The target is eukaryotic translation initiation factor 4E-1 from wheat (Triticum aestivum).

Target sequence: MAEDTETRPASAGAEEREEGEIADDGDGSSAAAAGRITAHPLENAWTFWFDNPQGKSRQVAWGSTIHPIHTFSTVEDFWGLYNNIHNPSKLNVGADFHCFKNKIEPKWEDPICANGGKWTISCGRGKSDTFWLHTLLAMIGEQFDFGDEICGAVVSVRQKQERVAIWTKNAANEAAQISIGKQWKEFLDYKDSIGFIVHEDAKRSDKGPKNRYTV

Starting minibinder sequence: RRRRIRLDIDEAPLPLPDDPELAGPNVPPRIFTLDDGGRYLLVQRPTPLSPTETRVRNYVFRISPAGRLTLVSRTDFVYRF

In silico complex, binder last:
Amino acid sequence: MAEDTETRPASAGAEEREEGEIADDGDGSSAAAAGRITAHPLENAWTFWFDNPQGKSRQVAWGSTIHPIHTFSTVEDFWGLYNNIHNPSKLNVGADFHCFKNKIEPKWEDPICANGGKWTISCGRGKSDTFWLHTLLAMIGEQFDFGDEICGAVVSVRQKQERVAIWTKNAANEAAQISIGKQWKEFLDYKDSIGFIVHEDAKRSDKGPKNRYTV
Amino acid sequence: RRRRIRLDIDEAPLPLPDDPELAGPNVPPRIFTLDDGGRYLLVQRPTPLSPTETRVRNYVFRISPAGRLTLVSRTDFVYRF
Repeated sequence: MAEDTETRPASAGAEEREEGEIADDGDGSSAAAAGRITAHPLENAWTFWFDNPQGKSRQVAWGSTIHPIHTFSTVEDFWGLYNNIHNPSKLNVGADFHCFKNKIEPKWEDPICANGGKWTISCGRGKSDTFWLHTLLAMIGEQFDFGDEICGAVVSVRQKQERVAIWTKNAANEAAQISIGKQWKEFLDYKDSIGFIVHEDAKRSDKGPKNRYTV
Repeated sequence: RRRRIRLDIDEAPLPLPDDPELAGPNVPPRIFTLDDGGRYLLVQRPTPLSPTETRVRNYVFRISPAGRLTLVSRTDFVYRF
């Protein structure tokens, strides 16, 4: 009946005490006092990362410039984070944001990413803010039919252009990759063709990697 | 079953309750829709606690089909940057 200890949690093994199950009008204070404050869970937990090698590149430390900012798993926590960090348009050239499922590092070497690849869109400087946010919302809201294939998303600020990418697990799964690419274009209303590059092909690329898929 | 949430960035034209805690520095209100079709409005109030810490208080209202707002959740998170 009234389990004020819903935050205690935890232990119940599969205890999801989730969202404000008991709505009452005009007195959230009383509800809070009763311990009925719940956030609205996402399907997955995600970790947001920042990488700014320009600010520290003299010390080199490849990989040491990428660090986790925050892990979130609720609608409220996502917006609390997002509204308190810069949009891509405010980042220094060379900087990236990554938003990856919590147990996946944003690196090619991560075993879950190693056989995968990425879809990429490009845009002019200062133009990726909306693409980035809409990508994040579609991803964390599980709007992709093949969302289990998604590892995460990256926005990259460079001197001449900005890019947003979706990283996926299994590059050889053509049906999944094509579905993701088509849905992504639809969510963004993106008109230009986009390409999918396999991470392994990019690693051997004296000659620049070719798109494995295009939609 | 996979939990799908449609996260909108639409502005919320609905009037907020007359509550002093909701007045102040604004971030854009956000609407999200759960799998059961329920629509919700998130209003966030950030408060700096220190040069490196910000508290964000979250108010979530359910939006009835008629547009009435009912407070259903109040949570706080603290962020360190």

Nothing here is measured: every structure and every change in binding is a computed prediction.

## Round 1: N58R and Y79L

Q: Binder Asn58 rests against target Glu76, while binder Tyr79 contacts target His70, Gly80 and Leu81 and hydrogen-bonds to Asp77. If we make N58R and Y79L, do we lose affinity?

A: Yes, predicted affinity falls sharply, so the starting design remains the current lead. Arg58 forms a salt bridge with target Asp77. Leu79 still packs, in a shifted pose, but cannot make tyrosine's hydrogen bonds, which may explain part of the loss.

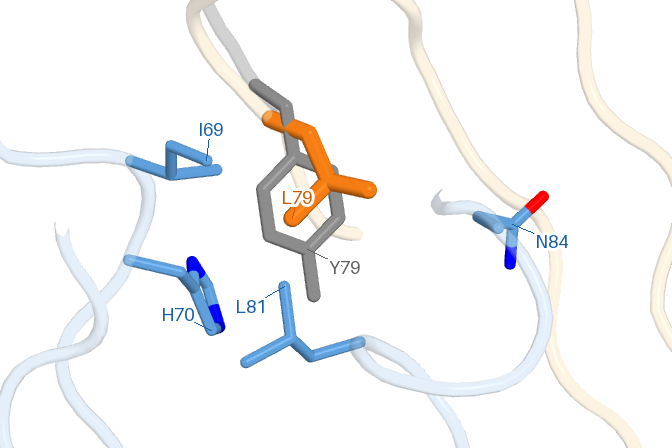
Y79L, with the old side chain in gray overlaid on the new pose, the new one in orange, and target Ile69, His70, Leu81 and Asn84 in blue. Here and below, any dashes link polar atoms that lie close in one sampled model; a bond that most other predictions lack is treated as absent in the text.

## Round 2: R1H, R3Y and F81S

Q: Binder Arg1 grazes target Glu43, binder Arg3 lies along target Pro41 to Glu43, and binder Phe81 covers target Leu81, Asn84 and Ile85. How would you characterise the effect of R1H, R3Y and F81S?

A: Unfavourable: predicted binding suffers greatly. His1 and Tyr3 reach target Asp25, but Ser81 finds no lasting partner. Uncovering a largely hydrophobic patch plausibly costs more than the new contacts repay.

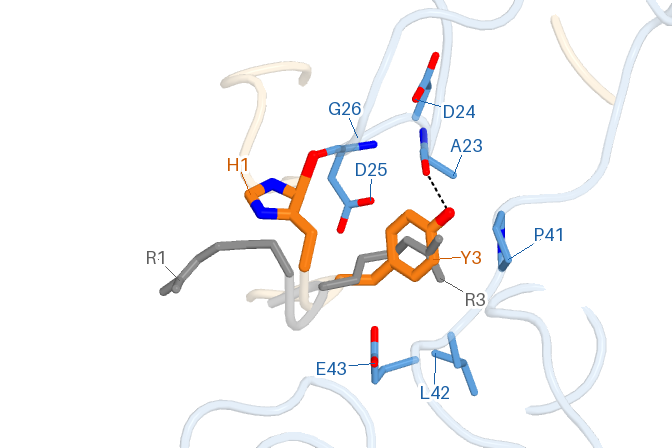
R3Y and R1H, with target Ala23, Asp25, Pro41, Leu42 and Glu43.

## Round 3: R4Q and I9N

Q: Binder Arg4 hydrogen-bonds to the backbone of target Glu142, and binder Ile9 sits on a target helix at Leu133, His134 and Leu137. What is your call on R4Q with I9N: keep, cut, or indifferent?

A: Cut; modelled binding is far worse, and the binder cannot be placed reliably. Polar asparagine probably suits those leucines poorly, though R4Q may share the blame.

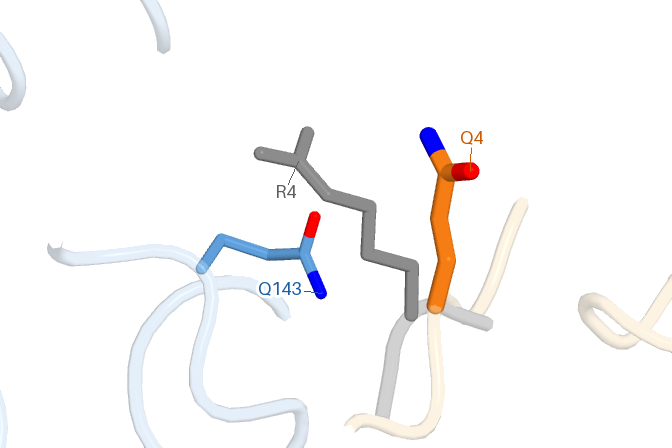
R4Q, with target Gln143.

## Round 4: L7Y and I9Y

Q: Binder Leu7, on the first strand, touches target Val75, Leu137 and Ile140, beside binder Ile9's helix patch. I need a binder at least as good as the current lead. Does L7Y with I9Y clear that bar?

A: No, it is predicted to fall short. Tyr7 reaches target Trp79 but leaves Val75 and Ile140, and Tyr9 leaves target Leu133. Hydroxyl-tipped rings may be too long or polar for this greasy surface.

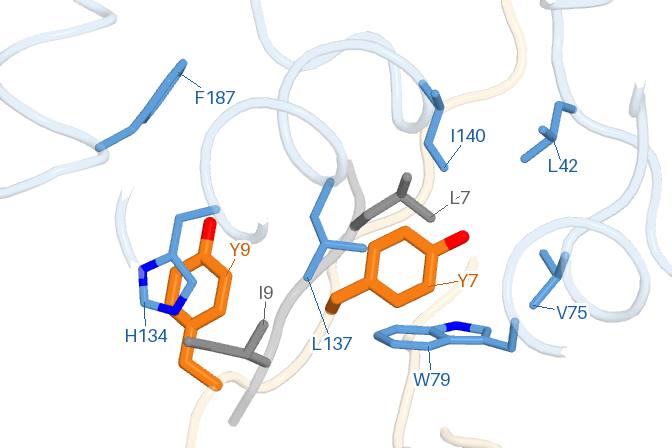
L7Y and I9Y, with target Val75, Trp79, His134, Leu137 and Ile140.

## Round 5: Q44V and F81N

Q: Binder Gln44 leans on target Trp79 and hydrogen-bonds to Asn83 and the Glu76 backbone; binder Phe81 covers target Leu81, Asn84 and Ile85. Would Q44V with F81N compromise the binder's hold?

A: Yes, the predicted hold is much weaker, with no trustworthy pose. Valine cannot supply glutamine's hydrogen bonds and asparagine offers little hydrophobic surface, so either could be responsible.

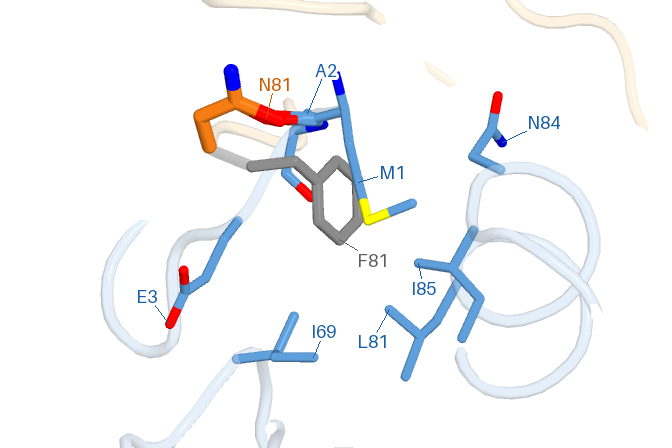
F81N, with target Ile69, Leu81, Asn84 and Ile85.

## Round 6: I5Q and P46H

Q: Binder Ile5 touches target Leu42 and Val75, and its backbone hydrogen-bonds to target Gly141 and Gln143. Binder Pro46 has no regular partner. If we make I5Q and P46H, do we lose affinity?

A: No, predicted affinity is about the same, and the current lead stays. His46 hydrogen-bonds to target Asn84. Gln5 preserves both backbone bonds, which may matter more here than the side chain.

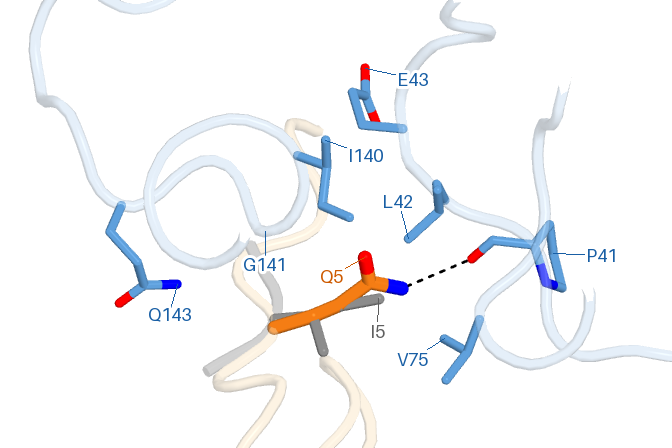
I5Q, with target Pro41, Leu42, Val75, Gly141 and Gln143.

## Round 7: F77L and Y79L

Q: On the binder's last strand, Phe77 lies against target Glu76 and Asp77, and Tyr79 hydrogen-bonds to that aspartate. How would you characterise F77L with Y79L?

A: Unfavourable: computed binding suffers. Both leucines contact target His70, but the hydrogen bonds to Asp77 disappear. This again suggests that tyrosine matters, although Y79L is never tested alone.

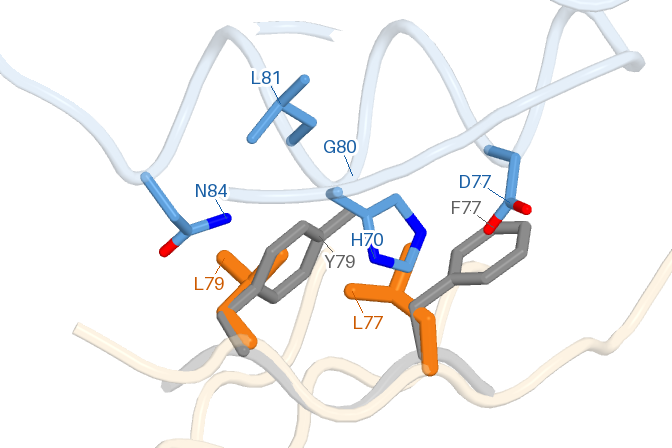
Y79L and F77L, with target His70, Asp77, Gly80 and Leu81.

## Round 8: L7F and F77M

Q: Binder Leu7 sits among target Val75, Leu137 and Ile140, and binder Phe77 on target Glu76 and Asp77. Your call on L7F with F77M: keep, cut, or indifferent?

A: Keep; predicted binding improves, and both mutations enter the current lead. Phe7 retains leucine's partners and adds target Trp79, while Met77 touches the same pair as before. Fuller hydrophobic packing, without tyrosine's hydroxyl, is the likelier reason, though methionine may contribute.

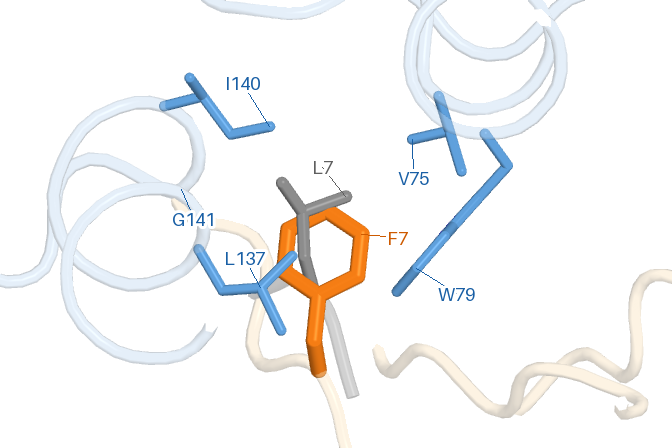
L7F, with target Val75, Trp79, Leu137 and Ile140.

## Round 9: R4N, L42D and M77K

Q: Binder Arg4 holds target Glu142, binder Leu42 touches target Glu76 and Trp79, and binder Met77 meets target Glu76 and Asp77. Is a variant with R4N, L42D and M77K at least as good as the current lead?

A: Yes, it roughly matches it in predicted binding, but is not adopted. Asn4 only brushes the target, Asp42 keeps just Trp79, and Lys77 forms a salt bridge with target Asp77. Gains and losses may cancel.

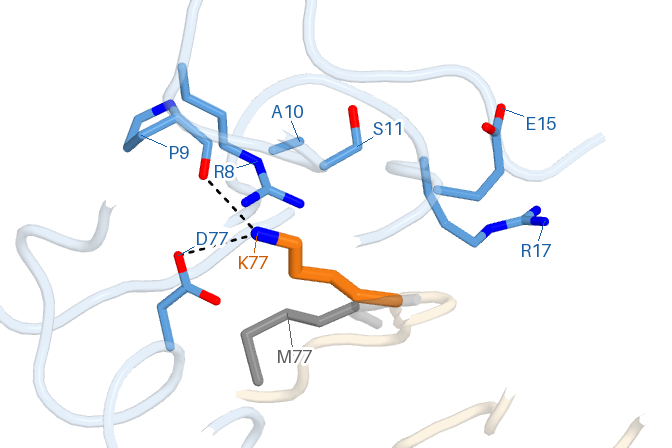
M77K, with target Arg8, Pro9, Ala10 and Asp77.

## Round 10: F7D, Q44H and E53R

Q: Binder Phe7 and Gln44 both contact target Trp79, the glutamine also hydrogen-bonding along that helix. Binder Glu53 makes no stable contact. Would F7D, Q44H and E53R compromise the hold?

A: Yes, severely, according to the prediction, and no dependable pose emerges. Burying charged aspartate among hydrophobic side chains is a likely cause, as is disturbing the glutamine's bonds.

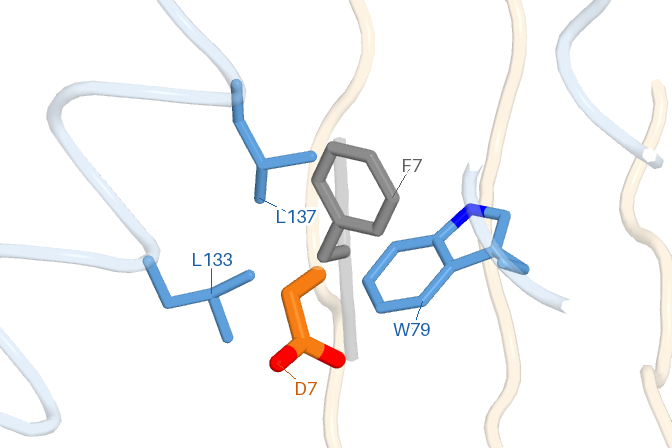
F7D, with target Trp79, Leu133 and Leu137.

## Round 11: D76E and F81L

Q: Binder Asp76 skims target Gly20 and Glu21, and binder Phe81 now rests on target Ala12 and Asn84. If we make D76E and F81L, do we lose affinity?

A: No, we gain a little predicted affinity, and both are carried forward. In a shifted pose, binder Glu76 has no lasting contact and binder Leu81 touches target Asn84. These contacts do not explain the gain.

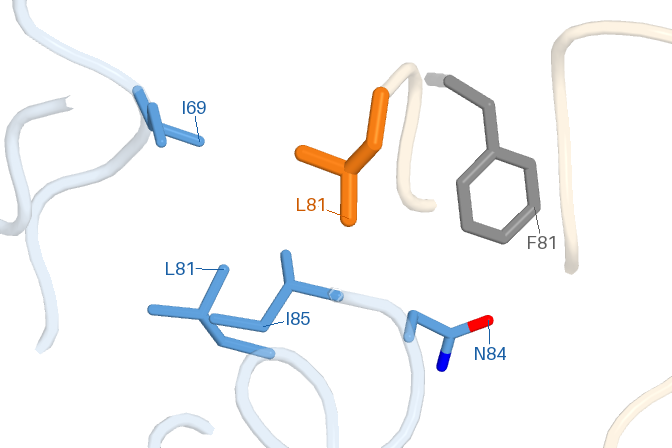
F81L, with target Ile69, Leu81, Asn84 and Ile85.

## Round 12: R62K and T75V

Q: Binder Arg62 has no settled partner, and binder Thr75 touches target Thr38. How would you characterise R62K with T75V?

A: Mildly unfavourable: predicted binding slips. Lys62 stays unengaged and Val75 adds target Ile37. The binder shifts, losing its Leu81 contact with target Asn84 and its Arg30 bond to target Asn83, perhaps outweighing that addition.

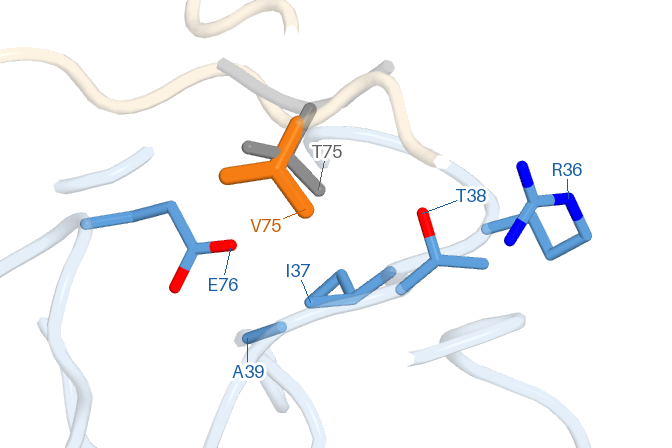
T75V, with target Ile37 and Thr38.

## Round 13: L42Y, T75S and L81F

Q: Binder Leu42 contacts target Glu76 and Trp79, while the binder's Thr75 and Leu81 touch target Thr38 and Asn84, respectively. Your call on L42Y, T75S and L81F: keep, cut, or indifferent?

A: Cut; modelled binding worsens. Phe81 packs more widely, Ser75 hardly engages, and Tyr42 keeps leucine's partners. However, binder Gln44 loses target Glu76 and Trp79, possibly crowded out by the neighbouring tyrosine.

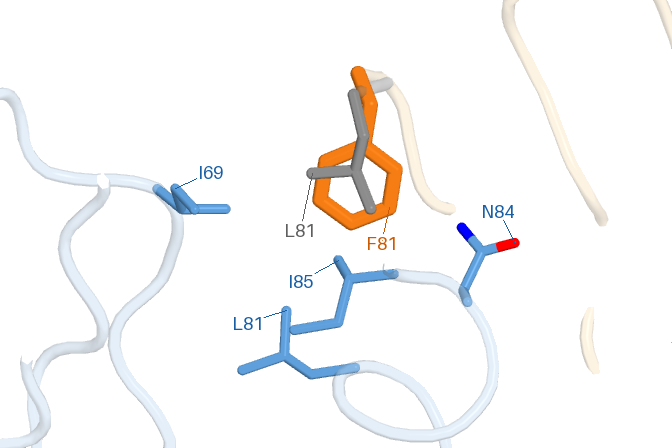
L81F, with target Ile69, Leu81, Asn84 and Ile85.

## Round 14: R6Q and S73R

Q: Binder Arg6 grazes target Gln143, and binder Ser73 hydrogen-bonds to the backbone of target Thr38. Does R6Q with S73R clear the bar set by the current lead?

A: No, its predicted binding falls short. Gln6 changes little, while Arg73 trades the backbone bond for salt bridges with target Glu19 and Glu76. Exposed salt bridges often repay little of the cost of shedding water, which may apply here.

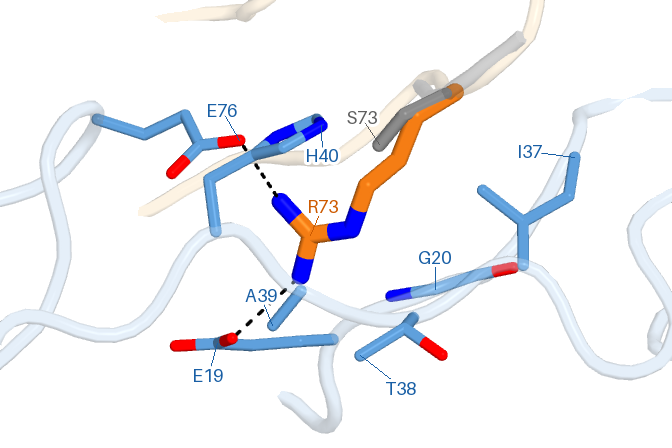
S73R, with target Glu19, Ile37, Thr38 and Glu76.

## Round 15: R30L, T75S and E76Q

Q: Binder Arg30, in a loop, lies on target Trp79 and hydrogen-bonds to Asn83. Binder Thr75 touches target Thr38, and binder Glu76 is unengaged. Would R30L, T75S and E76Q compromise the hold?

A: Unlikely; the hold is predicted to tighten, and all three join the current lead. Leu30 stays on target Trp79 without the Asn83 bond, while Ser75 and Gln76 brush the target's acidic stretch around Glu19. Leucine may suit the tryptophan better, and removing a negative charge may ease repulsion, but neither effect is isolated.

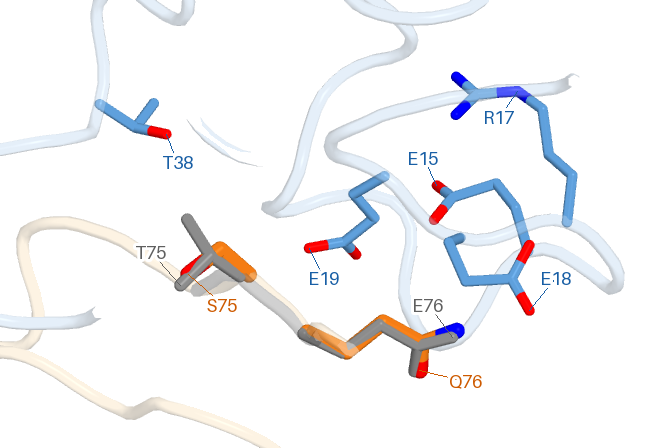
E76Q and T75S, with target Glu15, Arg17, Glu18, Glu19 and Thr38.

## Round 16: R2K, S75W and V78R

Q: Binder Arg2 forms salt bridges with target Glu142 and Asp148. Binder Ser75 skims target Glu19 and Thr38, and binder Val78 lacks a regular partner. If we make R2K, S75W and V78R, do we lose affinity?

A: Yes, computed affinity falls. Lys2 keeps both bridges, Trp75 hydrogen-bonds to target Thr38, and Arg78 pairs with target Glu21. Yet binder Asn58 and Val60 lose their packing, suggesting that the added bulk displaces their strand.

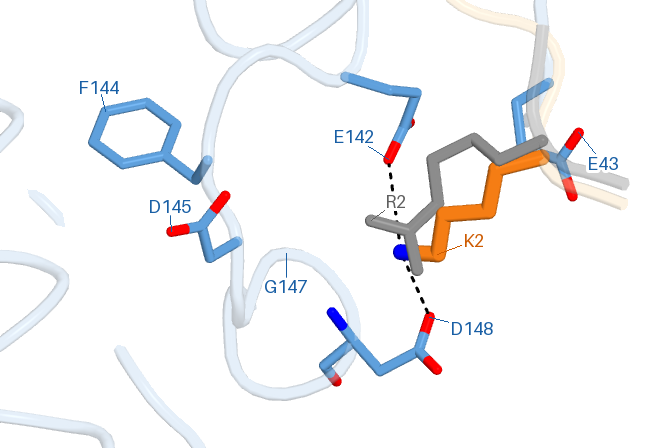
R2K, with target Glu43, Glu142 and Asp148.

## Round 17: S73E and M77T

Q: Binder Ser73 now just grazes target His40, and binder Met77 rests on target Asp77. How would you characterise S73E with M77T?

A: Neutral: predicted binding is essentially unaltered, and neither is adopted. Glu73 pairs with target Arg17 but sits close to target Glu76, so attraction and repulsion may balance. Thr77 contacts target Glu15 and Glu16.

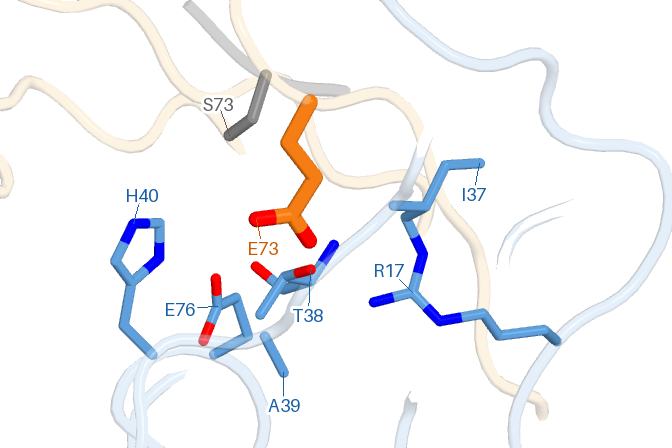
S73E, with target Arg17, Ile37, His40 and Glu76.

## Round 18: I9F and Q76S

Q: Binder Ile9 now contacts target Trp79, Leu133, His134 and Leu137, and binder Gln76 brushes the acidic stretch. Your call on I9F with Q76S: keep, cut, or indifferent?

A: Indifferent; predicted binding is about flat, and the current lead stands. Phe9 retains only target His134, while Ser76 hydrogen-bonds to target Glu21, perhaps offsetting the lost packing.

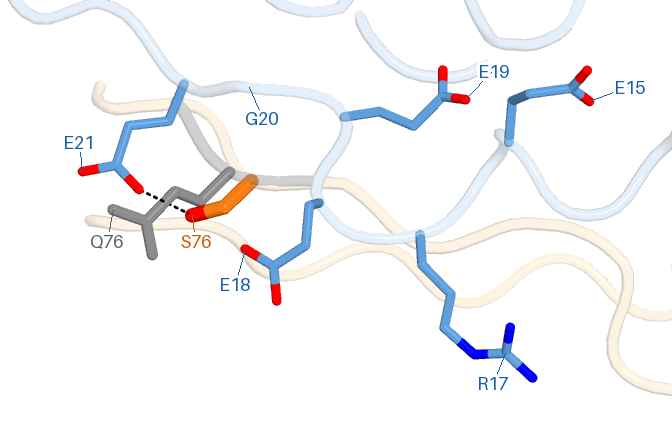
Q76S, with target Glu18, Glu19, Gly20 and Glu21.

## The best design and what the target wants

The round 15 design ranks highest, with predicted binding far better than the start and a confidently modelled interface. It carries L7F, R30L, T75S, D76Q, F77M and F81L.

Final sequence: RRRRIRFDIDEAPLPLPDDPELAGPNVPPLIFTLDDGGRYLLVQRPTPLSPTETRVRNYVFRISPAGRLTLVSRSQMVYRL

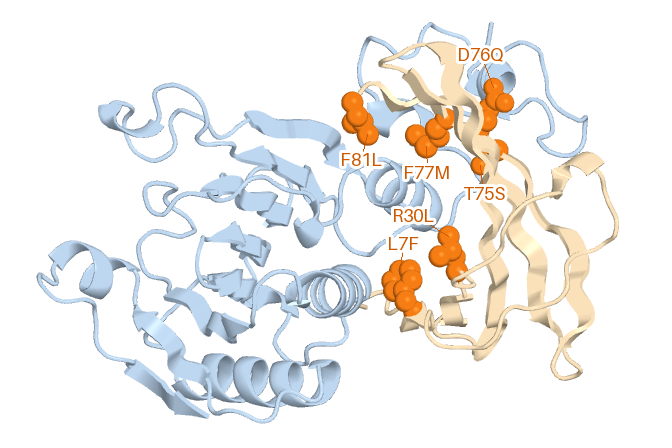
The final complex, with the target pale blue, the binder pale orange and side chains that differ from the start as orange spheres.

The predictions favour hydrophobic cover for target Val75, Trp79, Leu137 and Ile140, supplied by binder Phe7 with Ile9, Leu30, Phe32 and Leu42. They also favour keeping binder Gln44 and Tyr79, which hydrogen-bond to target Glu76 and Asp77, and a nonpolar residue such as leucine at binder position 81. At the binder's other end, a positive side chain at position 2 meets target Glu142 and Asp148, while position 5 holds on through its backbone. Binder position 77 appears fairly tolerant.

Because the mutations come in groups, the warnings are inferences: avoid polar or charged residues at binder positions 7, 9 and 81, and be wary of large side chains at 42, 73 and 75, where added bulk can cost existing contacts.